Side-chain swaps in a nanobody designed against DsrE

The starting design was a 118-residue nanobody (VHH) modelled against the sulfur reduction protein DsrE from Thermosulfurimonas. The structures described here are predictions, and every binding outcome was computed from them rather than measured. Residues are numbered sequentially along each chain, not by an antibody scheme.

Target sequence: MRVWVVETPEAWDRLKSKLAELPREEKSEVILIKDQGVVRCPRCDPEPFRYLRQFVLDGGRLVICARSLARYGIPETRPPEFFERVPDGEVFLQELRSQGYRVESV

Starting nanobody: QVQLQESGGGLVQAGGSLRLSCAASGYPFRRNAMGWYRQAPGKEREFVAAINRYGRTLYADSVKGRFTISRDNAKNTVYLQMNSLKPEDTAVYYCAAYERGRGEFAYWGQGTQVTVSS

Predicted starting complex, target first:
Amino acid sequence: MRVWVVETPEAWDRLKSKLAELPREEKSEVILIKDQGVVRCPRCDPEPFRYLRQFVLDGGRLVICARSLARYGIPETRPPEFFERVPDGEVFLQELRSQGYRVESV
Amino acid sequence: QVQLQESGGGLVQAGGSLRLSCAASGYPFRRNAMGWYRQAPGKEREFVAAINRYGRTLYADSVKGRFTISRDNAKNTVYLQMNSLKPEDTAVYYCAAYERGRGEFAYWGQGTQVTVSS
């Protein structure tokens, strides 16, 4: 079980490549969008939307940090509904670590 | 083989509501996403809504806040609750079943007509 952490705008391109390399099977990964990663939301960049939509339909979990959205002046309602909001991405990440998730920065 | 059977379509006045149902058989329903698409005359089929196995939903911008997709795994059935219907919602609505190996909706129902009069 692993969580991919997207913390910068540039990480979105690397995330797309990682998703393209995954086999076409049920996804068990978690993607966490936090810090500067939130400023390049899918509604502002049309290409990542298709891959994120497929990831969620395949069973993947897509999470966005509400604290990071607030820090960058982005309304919590702006990201698509399939983004799961968590109040604090670092707290969420600590919870996943305690459950044995391997944390990987994108 | 996979069979998808839609029901619940009909004629309704603008502002009204309808609930569509789609029963699936011959398909691992609990393990897969389900969706709804629609096609108006002379237009391409367009995405309406989807729900994954864990209950996460996706909606087209044109229906957000008005339509709700849900699923009942015990009945192998997906629903589309359509509220505040508009004439532009008039279309044939298709139930669609996701195929993980392809990463796409690969199985389709026959469609059910929804007509919204002004």
């Amino acid at each position: 079980m692993r969580v991919w952490v997207v913390e910068t705008p540039e990480a979105w391109d690397r995330l797309k490549s990682k998703l393209a390399e995954l086999p076409r099977e049920e996804k068990s990964e978690v993607i966490l969008i936090k810090d500067q990663g939130v400023v390049r939301c899918p509604r502002c960049d049309p290409e990542p939307f298709r891959y994120l939509r497929q990831f969620v339909l395949d069973g993947g979990r897509l999470v966005i940090c509400a604290r990071s959205l607030a820090r960058y002046g982005i309304p919590e309602t702006r990201p698509p509904e399939f983004f799961e909001r968590v109040p604090d991405g670092e707290v969420f990440l600590q919870e996943l670590r305690s459950q044995g998730y391997r944390v990987e920065s994108v | 083989q996979v069979q998808l059977q839609e029901s619940g379509g009909g004629l309704v006045q603008a502002g009204g509501s309808l609930r569509l149902s789609c029963a699936a058989s011959g398909y691992p329903f609990r393990r897969n996403a389900m969706g709804w698409y629609r096609q108006a005359p002379g237009k391409e089929r367009e995405f309406v809504a989807a729900i994954n196995r864990y209950g996460r939903t996706l909606y087209a911008d044109s229906v957000k806040g008005r339509f709700t997709i849900s699923r009942d795994n015990a009945k192998n059935t997906v629903y589309l609750q359509m509220n505040s219907l508009k004439p532009e919602d008039t279309a044939v609505y298709y139930c669609a079943a996701y195929e993980r190996g392809r990463g796409e909706f690969a199985y389709w129902g026959q469609g059910t007509q929804v007509t919204v009069s002004s």

The nanobody sat across a target helix and the loops beside it. Binder A33 in CDR1, L58 in CDR2, and Y98 and F105 in CDR3 gathered around L57 of that helix. Binder N52 hydrogen-bonded to the backbone of target V56, Y98 to target D58, and the backbone of G103 to target Q54. Further out, binder R53 and R56 formed salt bridges with target E26 and E84, respectively. Each variant was made from the running best and compared with it.

G101A had no predicted effect on affinity. Binder G101, in CDR3, only grazed target R24, and alanine did the same, so the added methyl group apparently found little to grip or collide with. A salt bridge appeared between binder R31 and target E26 without shifting the outcome, and the starting design remained the running best.

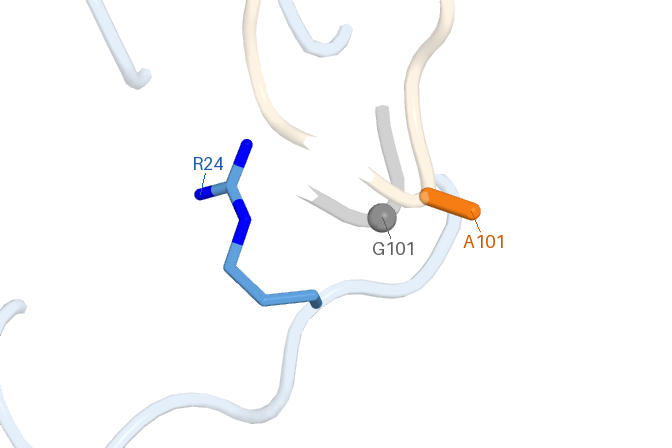
G101A beside target R24, with the old side chain in gray, the new one in orange and target residues in blue. Throughout, dashed lines are the polar contacts of just the one model drawn; the text follows the consensus of the predictions, so the two can differ.

Put simply, R100W was predicted to make the binder stick to the target about as tightly as before. The CDR3 arginine had rested against target E26, while tryptophan spread over target E25, E26 and D58, and the bridge from binder R31 to target E26 appeared again. The wider coverage brought no net gain, and the swap was not kept.

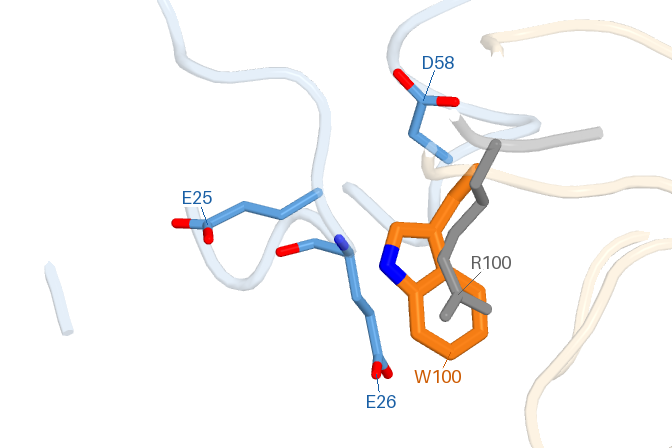
R100W with target E25, E26 and D58.

With G103D introduced, the predicted affinity fell. This CDR3 glycine had hydrogen-bonded through its backbone to target Q54, and the variant could not be placed reliably on the target. Aspartate may have restricted a backbone shape that glycine allows, or brought an unwelcome negative charge near target D58. Glycine stayed.

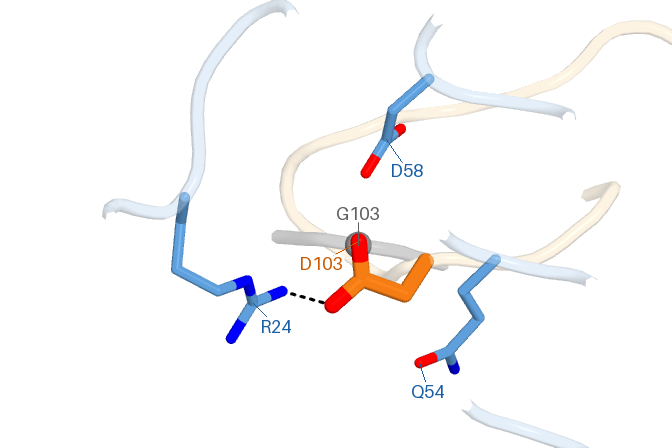
G103D with target R24, Q54 and D58.

The predicted effect of F105L on affinity was strongly detrimental. Binder F105, in CDR3, had lain against target L57, and with leucine there the complex had no dependable arrangement. Leucine is also hydrophobic, so the loss suggests that the size or flat face of the ring mattered. The swap was discarded.

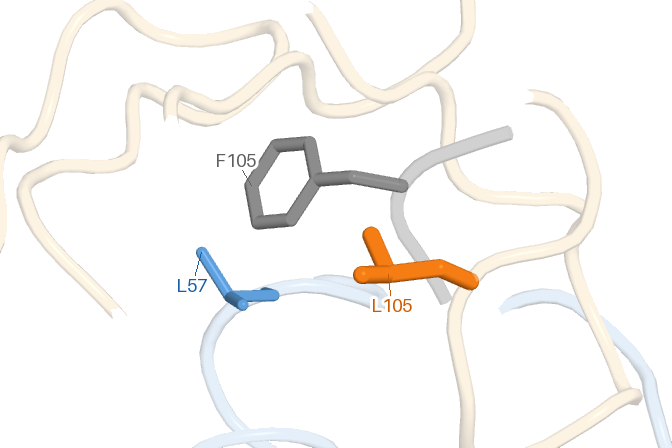
F105L next to target L57.

In plain terms, N52Q was expected to loosen the binder's hold. The CDR2 asparagine had touched target V56 and hydrogen-bonded to its backbone, whereas the glutamine variant's position was uncertain. Glutamine offers the same amide one carbon further out, which may be too long a reach for a partner fixed in the backbone. N52 was retained.

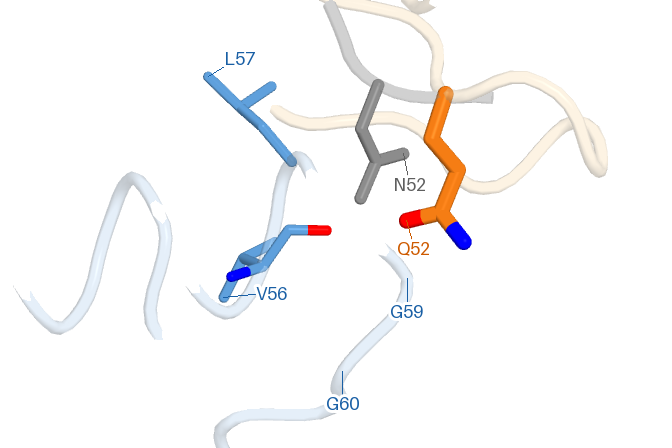
N52Q with target V56, L57, G59 and G60.

With F105Q in place, the computed affinity dropped sharply. The ring that had covered target L57 gave way to a polar amide, and no trustworthy binding geometry emerged. Together with the leucine result, this suggests that the site needed a large nonpolar surface that neither replacement supplied. The running best was unchanged.

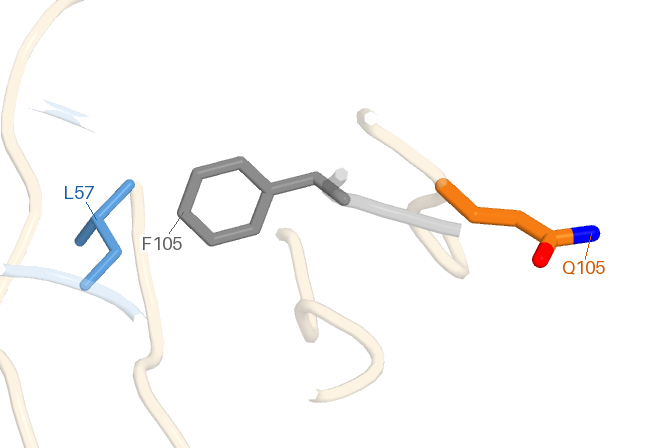
F105Q near target L57, with the variant laid onto the earlier design's pose.

For G103N+F105D, the predicted effect on affinity was severely detrimental. The pair replaced both the glycine that bonded to target Q54 and the ring that met target L57, and the variant could not be docked with any certainty. A carboxylate is a poor partner for leucine, but neither swap was tried alone, so the loss cannot be divided between them. Neither was kept.

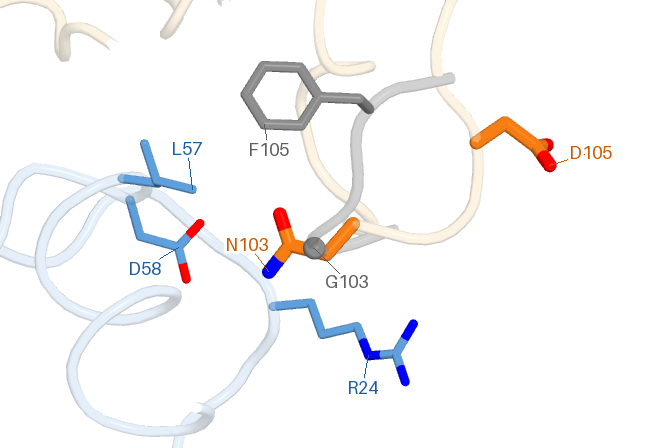
G103N+F105D with target R24, L57 and D58, the variant laid onto the earlier design's pose.

Simply put, R100M was predicted to make the binder stick more tightly. Where arginine had met only target E26, methionine lay along target E25, E26 and D58, although binder N52 lost its close fit against target V56. Tryptophan had reached the same residues without benefit, so the contacts alone do not explain the gain. A slim, flexible chain may have fitted the nonpolar parts of these acidic side chains better than a rigid ring. R100M became the running best.

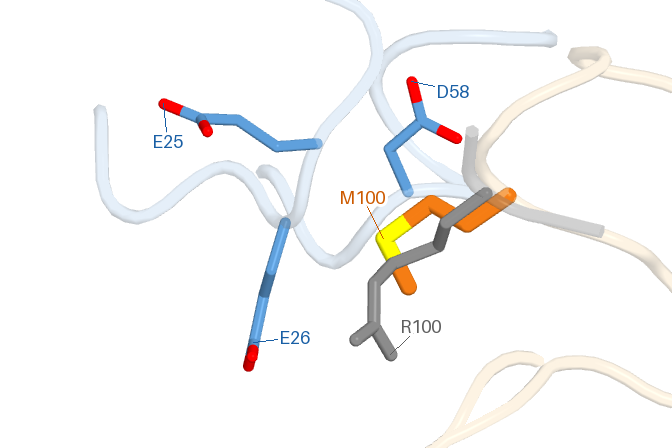
R100M with target E25, E26 and D58.

Once L58F was introduced, the modelled affinity declined. Binder L58, in CDR2, had been touching target R53 and F82, and phenylalanine reached target V56 and L57 as well. Touching more residues did not make a better interface, perhaps because the ring was too bulky to settle between them. Leucine stayed.

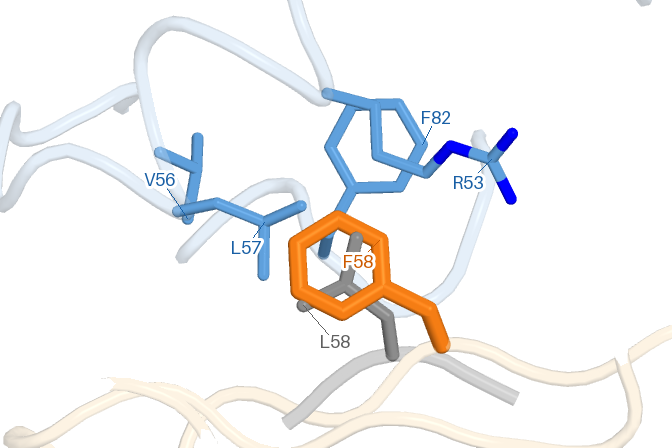
L58F among target R53, V56, L57 and F82.

The expected effect of Y54N on affinity was beneficial. The CDR2 tyrosine had hydrogen-bonded to target E26 and leaned on target G59, while asparagine hydrogen-bonded to the backbone of that glycine. The neighbours adjusted too: binder R53 gained a hydrogen bond to the backbone of target K27, and binder R56 gained one to the backbone of target F83 while losing its salt bridge with target E84. The smaller residue may have let CDR2 settle closer to the target's main chain. Y54N joined R100M in the running best.

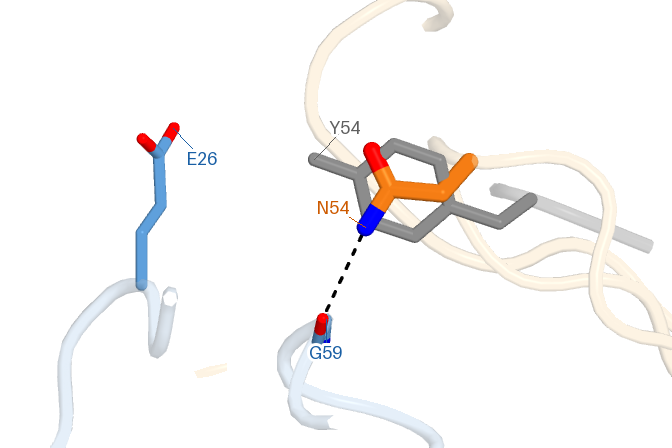
Y54N with target E26 and G59.

Put plainly, L58V was predicted to weaken the binder's grip. In the current model, binder L58 rested on target F82. Valine touched both F82 and target R53, but binder M100 lost a backbone hydrogen bond to target R24. With a larger and a smaller hydrophobic residue both doing worse, leucine's particular shape seemed to suit the site, and it was retained.

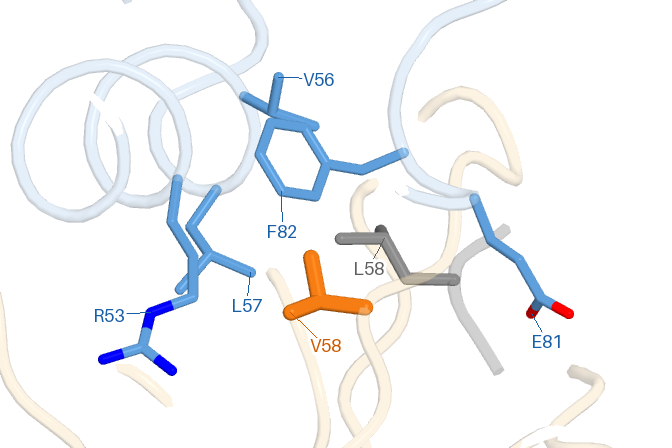
L58V among target R53, V56, L57, E81 and F82.

With R31Y introduced, the predicted affinity went down. Binder R31, in CDR1, formed a salt bridge with target E26 in the running best, and tyrosine made no lasting contact with the target. Losing a positive charge beside this acidic loop is the likely cause. The swap was dropped.

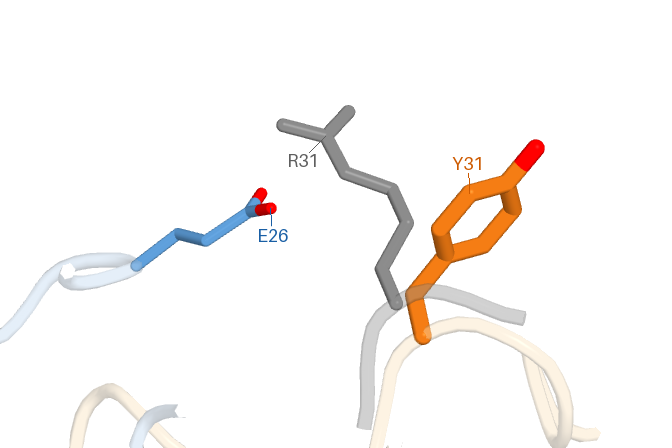
R31Y near target E26.

The computed effect of L58R on affinity was strongly detrimental. Leucine's contact with target F82 was replaced by no reliably modelled complex at all. Arginine would put a long, charged side chain into a largely nonpolar spot, close to the target's own R53, and both features could have worked against it. L58 stayed again.

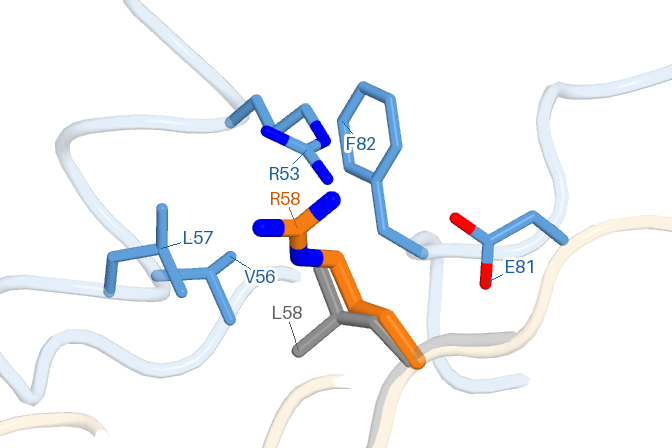
L58R with target R53, V56, L57, E81 and F82, the variant laid onto the earlier design's pose.

In short, Y59F was expected to leave the binder sticking much as before. Binder Y59, in CDR2, had hydrogen-bonded to target E81 through its backbone, and phenylalanine simply rested against that glutamate. The tyrosine hydroxyl evidently contributed little. The swap was not carried forward.

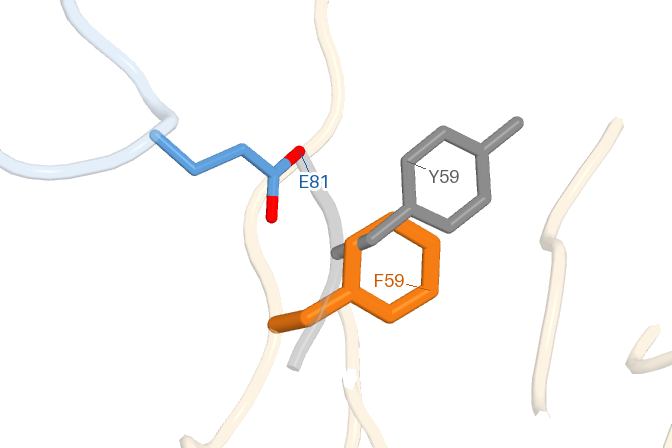
Y59F beside target E81.

With N54T+T57R introduced, the predicted affinity rose. At CDR2 position 54, threonine gave up asparagine's hydrogen bond to the backbone of target G59 and only brushed that residue, while binder R53 moved up against it. Neither threonine nor arginine at binder position 57 held a consistent contact with the target. These contacts do not readily account for the gain, and neither swap can be credited alone, though the added positive charge may have suited the nearby target E81. Both entered the running best.

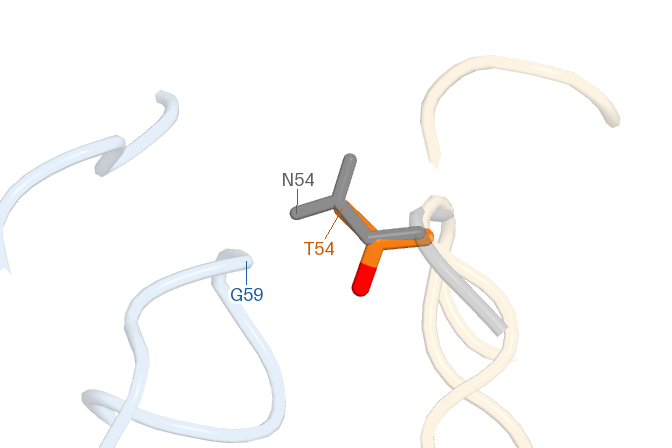
The N54T swap beside target G59.

The predicted effect of M100A on affinity was detrimental. Methionine had covered target E25, E26 and D58 and made a backbone hydrogen bond to target R24, but alanine kept only the contact with E26. Elsewhere, binder R56 came against target V56 and lost a hydrogen bond to the backbone of target E81, and binder L58 slipped away from target V56. Alanine was probably too short to span the patch, which suggests that methionine had done more than remove arginine's charge. M100 was retained.

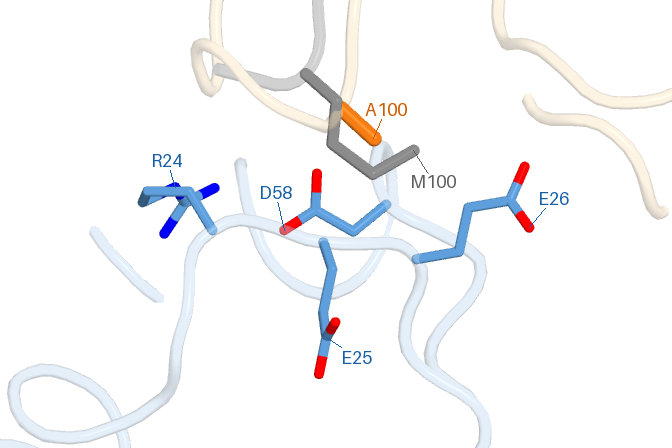
M100A with target R24, E25, E26 and D58.

Put simply, Y98L was predicted to make the binder stick far less tightly. This CDR3 tyrosine had hydrogen-bonded to target R24 and D58 while lying against target L57 and D58. The leucine variant found no convincing placement. Tyrosine seems suited to this boundary between nonpolar and charged surface because it offers both a ring and a hydroxyl, and leucine has neither. Y98 stayed.

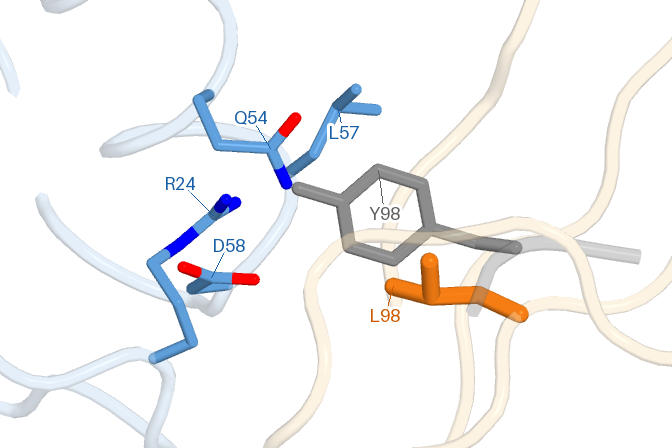
Y98L with target R24, Q54, L57 and D58.

With Y59P in place, the computed affinity increased. The tyrosine by then only skimmed target E81, whereas proline sat against it. Binder N52 and R56 both gained contact with target V56, and binder R53 gained a salt bridge with target E26, while R56 lost its hydrogen bond to the backbone of target E81. Phenylalanine had also touched E81 without helping, so proline may have acted by holding the backbone in a shape that seated CDR2 better. Y59P was carried forward.

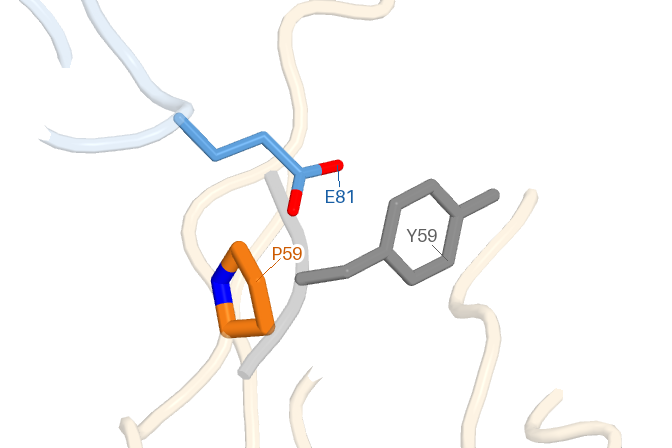
Y59P beside target E81.

That variant was the best design overall, differing from the start by Y54T+T57R+Y59P+R100M. It was predicted to bind far better than the starting nanobody, and its interface was modelled with confidence. In this complex, binder R57 formed a salt bridge with target E81, binder R56 again bridged to target E84, and the binder's framework residue F47 rested against target R53.

Final nanobody: QVQLQESGGGLVQAGGSLRLSCAASGYPFRRNAMGWYRQAPGKEREFVAAINRTGRRLPADSVKGRFTISRDNAKNTVYLQMNSLKPEDTAVYYCAAYEMGRGEFAYWGQGTQVTVSS

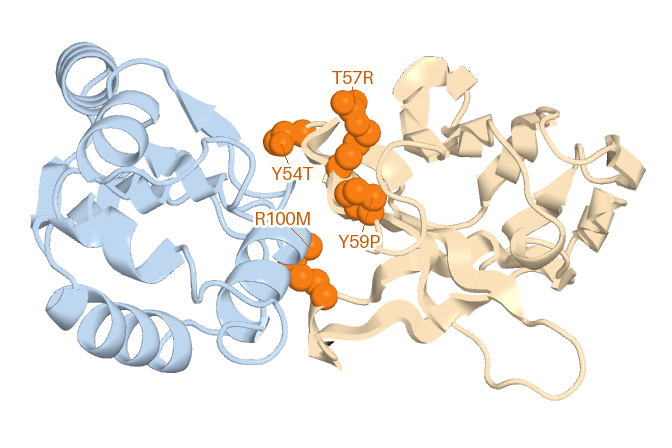
The whole final complex, with the target in pale blue, the binder in pale orange and the side chains that differ from the start as orange spheres.

The predictions favor a binder that closely surrounds target L57 and the nearby V56 and F82. On this scaffold, that meant phenylalanine at binder position 105, tyrosine at 98 to reach target R24 and D58 as well, and leucine at 58. Asparagine at 52 and glycine at 103 supplied hydrogen bonds to the target helix, and the replacements tried for them fared worse. The changes to avoid are losing either aromatic ring, resizing or charging position 58, lengthening 52, and putting an acidic residue at 103.

Around that center, the predictions favor methionine at binder position 100, lying along target E25, E26 and D58, over arginine, tryptophan or alanine. They also favor a small polar residue at 54, near target G59, and proline at 59. Arginines at the rim appear to suit target E26, E81 and E84, although the evidence is direct only for binder R31, and R57 was introduced only together with T54. Extra bulk is not worth adding for coverage alone, since the larger rings at 58 and 100 touched more of the target without improving predicted binding.